Q: The target is a YolD-like family protein from Bacillales: MLKDRGTKKWQGFFLTEHVSMLKKMDIEDRKVRKPVLDEQQKLEINDLLVLSLQDGEPIQITLWLDGFIEEIGPFTITKIAPYKRRLYGLYKGGNHSFSFDSLIGAKRI

The starting binder is a nanobody: EVQLLESGGGLVQPGGSLRLSCAASGFTISKHHMSWVRQAPGKGPEWVSAIDPVGGDTDYADSVKGRFTISRDNSKNTLYLQMNSLRAEDTAVYYCAKHSEVIVNGDLYRGQGTLVTVSS

In silico complex, binder last:
Amino acid sequence: MLKDRGTKKWQGFFLTEHVSMLKKMDIEDRKVRKPVLDEQQKLEINDLLVLSLQDGEPIQITLWLDGFIEEIGPFTITKIAPYKRRLYGLYKGGNHSFSFDSLIGAKRI
Amino acid sequence: EVQLLESGGGLVQPGGSLRLSCAASGFTISKHHMSWVRQAPGKGPEWVSAIDPVGGDTDYADSVKGRFTISRDNSKNTLYLQMNSLRAEDTAVYYCAKHSEVIVNGDLYRGQGTLVTVSS
């Protein structure tokens, strides 16, 4: 968690003067490197994927996409295609798929 | 120890047929994703077909769809690839492959392969 070092903003000062201080955050500076999974994490993810496929259990998955982390759930795995390196499932009533390369976590809901 | 023994390759004319077999030992074939992968001379490996565990859903590369059929015989622990309407571009070493149980690793365990040559 990054701390905001810009907490000294003068919001009341800006209202009394027509001076806009534009603070543009560099999107590239907010990107995170892709997490490296150890063997325990991979086994835990694998077990949840198989459970969801076999029993229809909804899970929450964590994806790394172009430097950003997204959590998606409740997600139910409907097919695992390792030869295409893709996972398929249901999310918010729709069919979705994502790459193994994006998958960095899973947990029970 | 996992073993995969491919057989059934040979020389065949264009339009001909071959059936490849893969005898598996050290694991139960129906509990894993299984694939056929081929490698033509001077080229990288190309995935050909897969069969899913348990229910046995199948999938194929576009280049072979409609001509090749993957199947298995669980009582013999054997994977098959029926190849029909063979073309010169199907010439390759064909490998039987077992996918890792840790699916996210993407690892394949293959045999030594069997050579298929499609030539006049």

Where do they meet?

A: At a target helix carrying Lys42, Leu43 and Asn46, along with Phe100 and the stretch from Lys79 to Lys84. The binder's CDR3 reaches the helix, while its Trp47, Ala50, Asp59 and His99 gather around target Tyr83. Numbering is sequential along each chain, with no antibody scheme. All structures and outcomes here are computed predictions about the interface, not measurements.

Q: What do A50K, D59N and E101R do together?

A: Computed binding goes down. In the starting design, Ala50 and Asp59 touch target Tyr83, Asp59 pairs with target Lys84, and Glu101's backbone bonds to target Asn46. The mutant has no reliable pose. Extra positive charge may suit this lysine-bearing site poorly, but no single edit can be blamed.

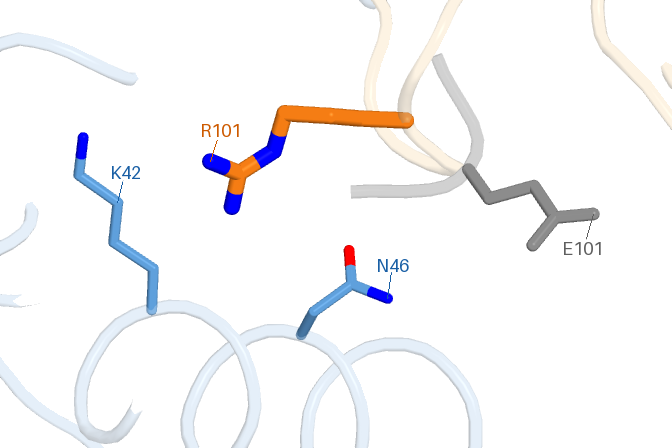
E101R laid onto the earlier pose near target Lys42 and Asn46, with the old side chain gray, the new one orange and target residues blue. Each close-up shows one of several predicted models, with close polar atoms joined by dashes; the discussion ignores those that don't recur across predictions.

Q: What about I103P?

A: Computed binding holds about level, so the start remains the template, the best design so far. Ile103 touches target Ile80, Pro82 and Phe100, and its backbone bonds to Asn46. Proline, in a shifted pose, trades Pro82 for Leu49 and Leu87 and loses that bond. Binder Val104 now bonds to Asn46, which may compensate.

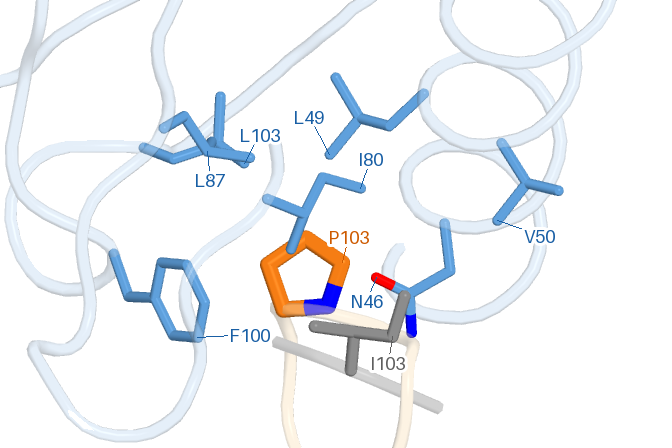
I103P among target Asn46, Leu49, Ile80, Leu87 and Phe100.

Q: And V104L?

A: Computed binding goes up, and this mutant becomes the template. Valine touches only target Lys42, whereas leucine also reaches the target's Ile45, Phe100 and Leu103. The longer side chain probably covers a hydrophobic patch that valine cannot reach.

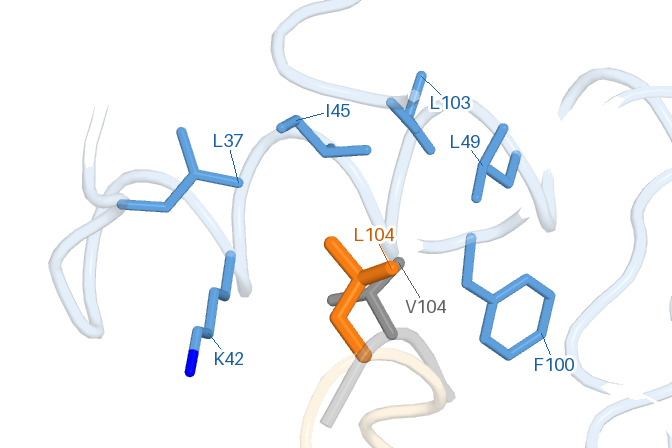
V104L beside target Lys42, Ile45, Phe100 and Leu103.

Q: How does H99L fare?

A: It sends computed binding down. His99 rests against target Pro82 and Tyr83, and the mutant cannot be placed with confidence. A flat ring may fit against those two rings better than a branched chain does.

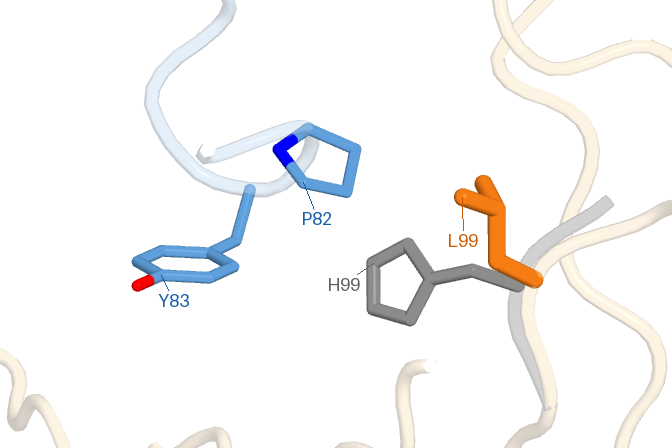
H99L laid onto the earlier pose, by target Pro82 and Tyr83.

Q: What happens with H33F, G55N and I103F?

A: Computed binding goes up sharply, and all three enter the template. Phe103 keeps isoleucine's contacts with target Leu49, Ile80 and Phe100 and adds packing against Asn46, Val50 and Pro82. Phe33 stays on target Ile80 and Pro82 without histidine's hydrogen bond, and Asn55 grazes target Leu53 where glycine had no steady partner. Nearby, binder Val54 gains target Leu53 and Gln54, while binder Asp52 loses its salt bridge to Lys79. Broader hydrophobic packing may explain the gain, but the credit cannot be divided.

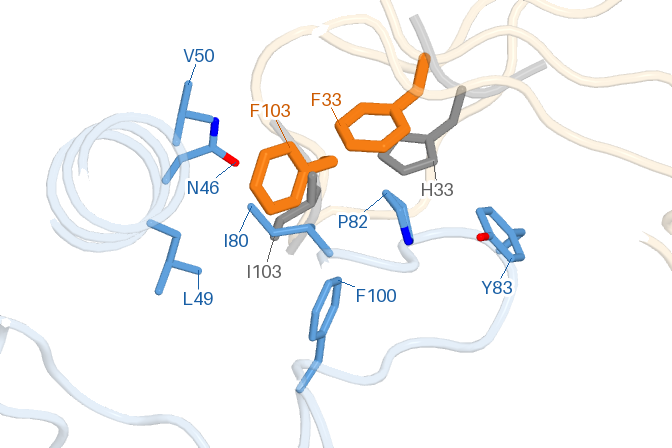
I103F and H33F with target Asn46, Val50, Ile80, Pro82 and Phe100.

Q: What does H99Y do?

A: Computed binding goes up, and Tyr99 is carried forward. Like histidine, it touches target Pro82 and Tyr83, though the pose shifts. Its larger ring may cover the same partners more fully, which fits leucine's poorer showing.

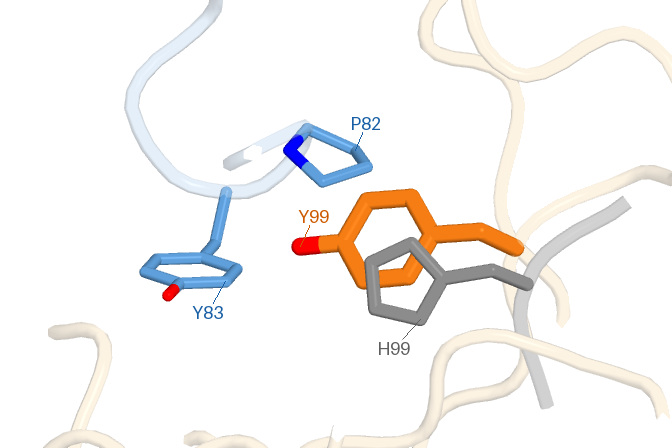
H99Y against target Pro82 and Tyr83.

Q: And V102H?

A: With this edit, computed binding goes down. Valine touches both Lys42 and Leu43 on the target helix, while histidine keeps only Leu43. A compact nonpolar side chain seems to fit there better.

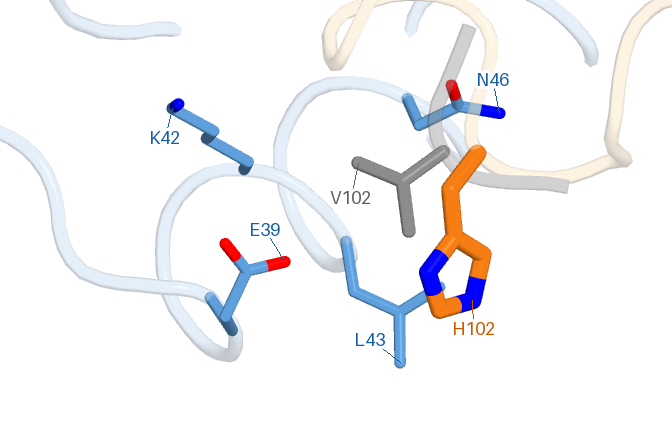
V102H near target Lys42, Leu43 and Asn46.

Q: What comes of D52G?

A: Computed binding goes down steeply. In the template, Asp52 only brushes target Leu53 and Ile80, and glycine makes no lasting contact, so the contacts do not explain a loss this large. Glycine might loosen CDR2.

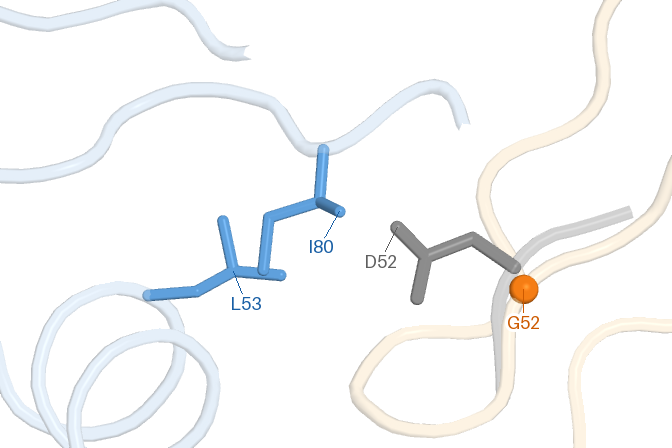
D52G beside target Leu53 and Ile80.

Q: How about N105E?

A: Computed binding goes down. Asn105 hydrogen-bonds to target Glu39 and Lys42. In a shifted pose, glutamate instead forms a salt bridge with target Arg85 but lies close to target Asp101. The lost bonds and the like-charge repulsion probably outweigh the new pairing.

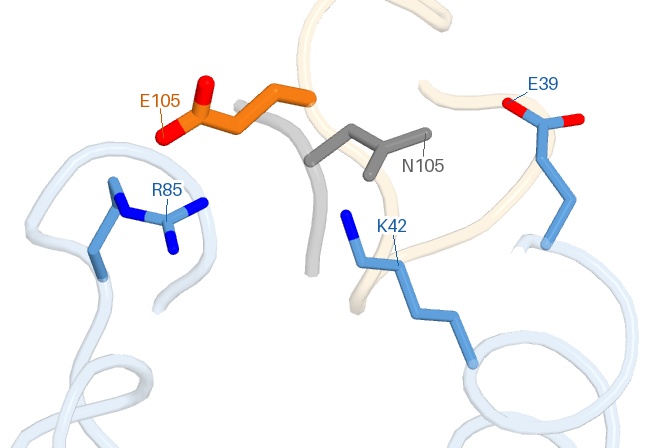
N105E with target Glu39, Lys42 and Arg85.

Q: What if V54W, D59L and F103Q are combined?

A: Computed binding goes far down, and no dependable pose emerges. In the template, Val54 touches target Val50, Leu53 and Gln54, Asp59 bonds to target Lys79, Lys84 and Tyr83, and Phe103 lies on a largely nonpolar patch. Added bulk, lost salt bridges or a polar group on that patch could each contribute.

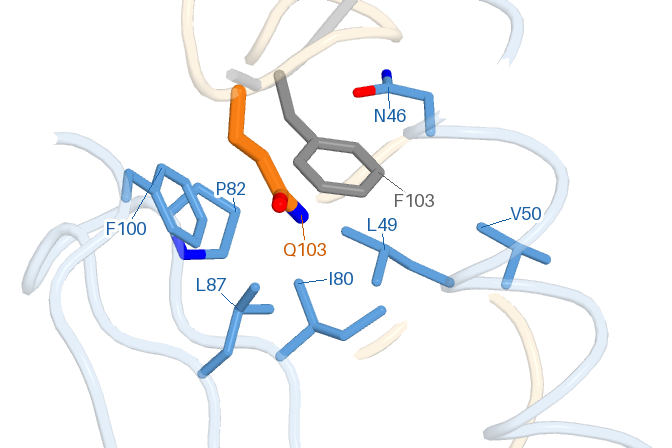
F103Q laid onto the earlier pose, among target Leu49, Val50, Ile80 and Phe100.

Q: And H32Y, Y99I and L104K?

A: This mutant takes computed binding down a long way. The pose shifts, and neither residue at binder position 32 has a steady contact. Ile99 keeps target Pro82 but loses Tyr83. Lys104 pairs with target Glu39, giving up leucine's hydrophobic contacts and its backbone bond to target Arg85. The salt bridge apparently cannot make up for the combined losses.

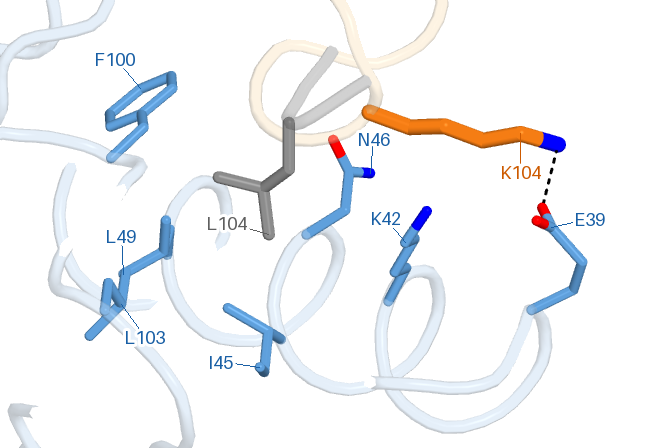
L104K near target Glu39, Lys42, Ile45, Phe100 and Leu103.

Q: What does F103V do?

A: Computed binding is essentially unchanged, and the template keeps Phe103. Valine gives up target Leu49 and Val50, retains Ile80, Pro82 and Phe100, and makes a backbone bond to Asn46. An aromatic ring therefore looks dispensable here, a caution against crediting I103F alone for the earlier gain.

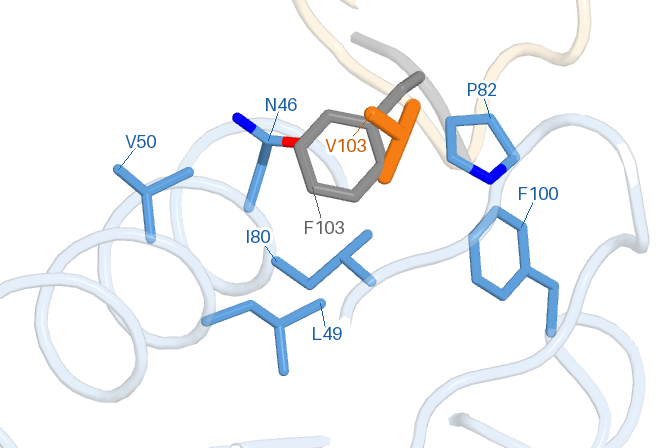
F103V among target Asn46, Ile80, Pro82 and Phe100.

Q: How does V102D compare?

A: Computed binding goes down. Like histidine, aspartate keeps target Leu43 and loses Lys42, forming no salt bridge despite the opposite charge. Binder Phe103 also loses target Leu49 and Val50. This again suggests that position 102 needs nonpolar packing.

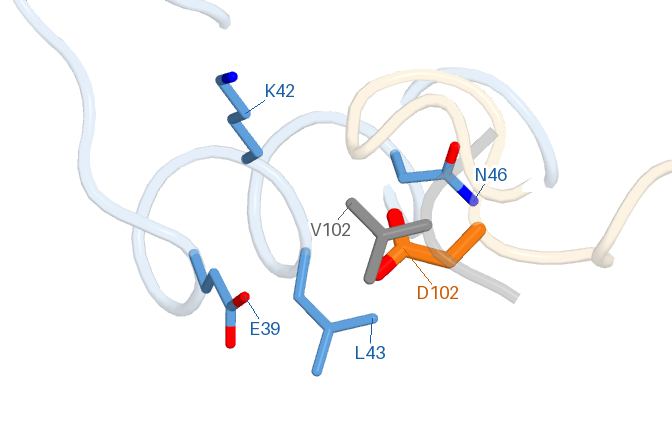
V102D beside target Glu39, Lys42 and Leu43.

Q: What about D59T, Y99L and V102Y?

A: Together they drive computed binding sharply down, leaving no trustworthy pose. They remove the charge that pairs with target Lys79 and Lys84, take away the ring on target Pro82 and Tyr83, and add bulk where valine meets the helix. Any of these could matter, and leucine at 99 is already unfavorable as a single edit.

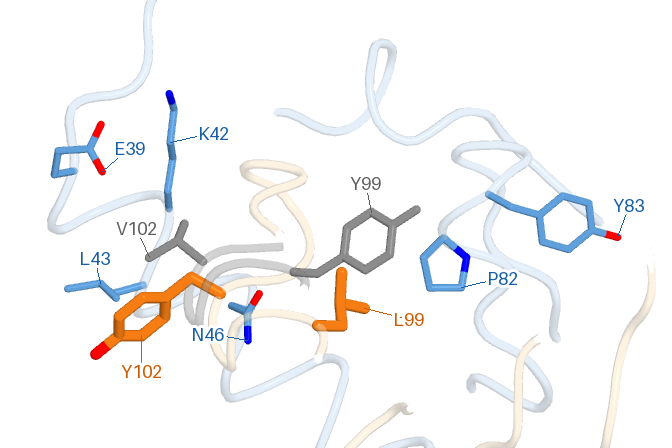
V102Y and Y99L laid onto the earlier pose, with target Lys42, Leu43, Pro82 and Tyr83.

Q: And V54Y, E101K and F103G?

A: Computed binding goes down here too. Tyr54 keeps valine's partners, and Lys101 touches target Leu43 in place of a backbone bond to Asn46. Gly103 only skims target Asn46 and Phe100. Uncovering the patch beneath phenylalanine is a plausible cause, though that edit is not isolated.

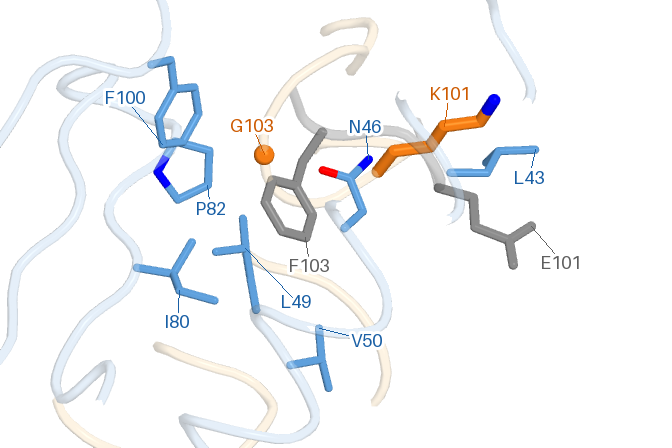
F103G and E101K near target Leu43, Asn46, Ile80 and Phe100.

Q: What follows from A50W, V54L and V102W?

A: Computed binding goes down by a wide margin. In the template, Ala50 sits against target Tyr83, and both valines meet the target helix. The mutant's pose is too uncertain to read, but two tryptophans in place of small residues may crowd the interface.

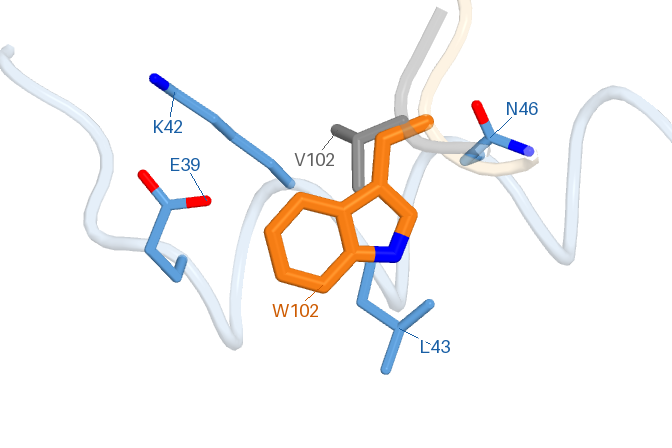
V102W laid onto the earlier pose, by target Lys42, Leu43 and Asn46.

Q: Which design ranks highest overall?

A: The one carrying H33F, G55N, H99Y, I103F and V104L: EVQLLESGGGLVQPGGSLRLSCAASGFTISKHFMSWVRQAPGKGPEWVSAIDPVNGDTDYADSVKGRFTISRDNSKNTLYLQMNSLRAEDTAVYYCAKYSEVFLNGDLYRGQGTLVTVSS

Its computed binding is far above the start's, and its predicted interface is moderately confident.

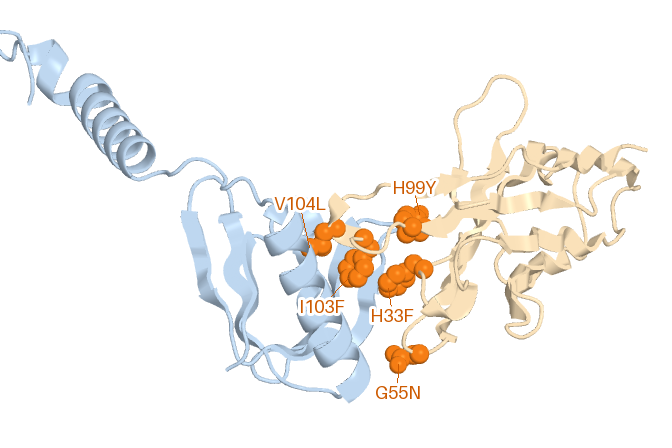
The whole final complex, target pale blue and binder pale orange, with side chains that differ from the start as orange spheres.

Q: So what does this target want from a binder?

A: The predictions favor a hydrophobic center. Binder Leu104 reaches target Ile45, Phe100 and Leu103, Tyr99 lays a ring against target Pro82 and Tyr83, and a compact Val102 fits the helix. Position 103 suits a nonpolar side chain facing target Ile80 and Phe100, with valine about as good as phenylalanine. Binder Phe33 and Val54 extend the packing, though their separate worth is unknown.

Around that center, the predictions favor keeping Asp59 by target Lys79 and Lys84, a neutral Asn105 by target Glu39 and Lys42, and Asp52 despite its sparse contacts. They argue against glycine at 52, leucine at 99, histidine or aspartate at 102 and glutamate at 105. Less firmly, since the evidence comes from combined edits, they disfavor bulk at 50 or 102, glutamine or glycine at 103, and lysine at 104.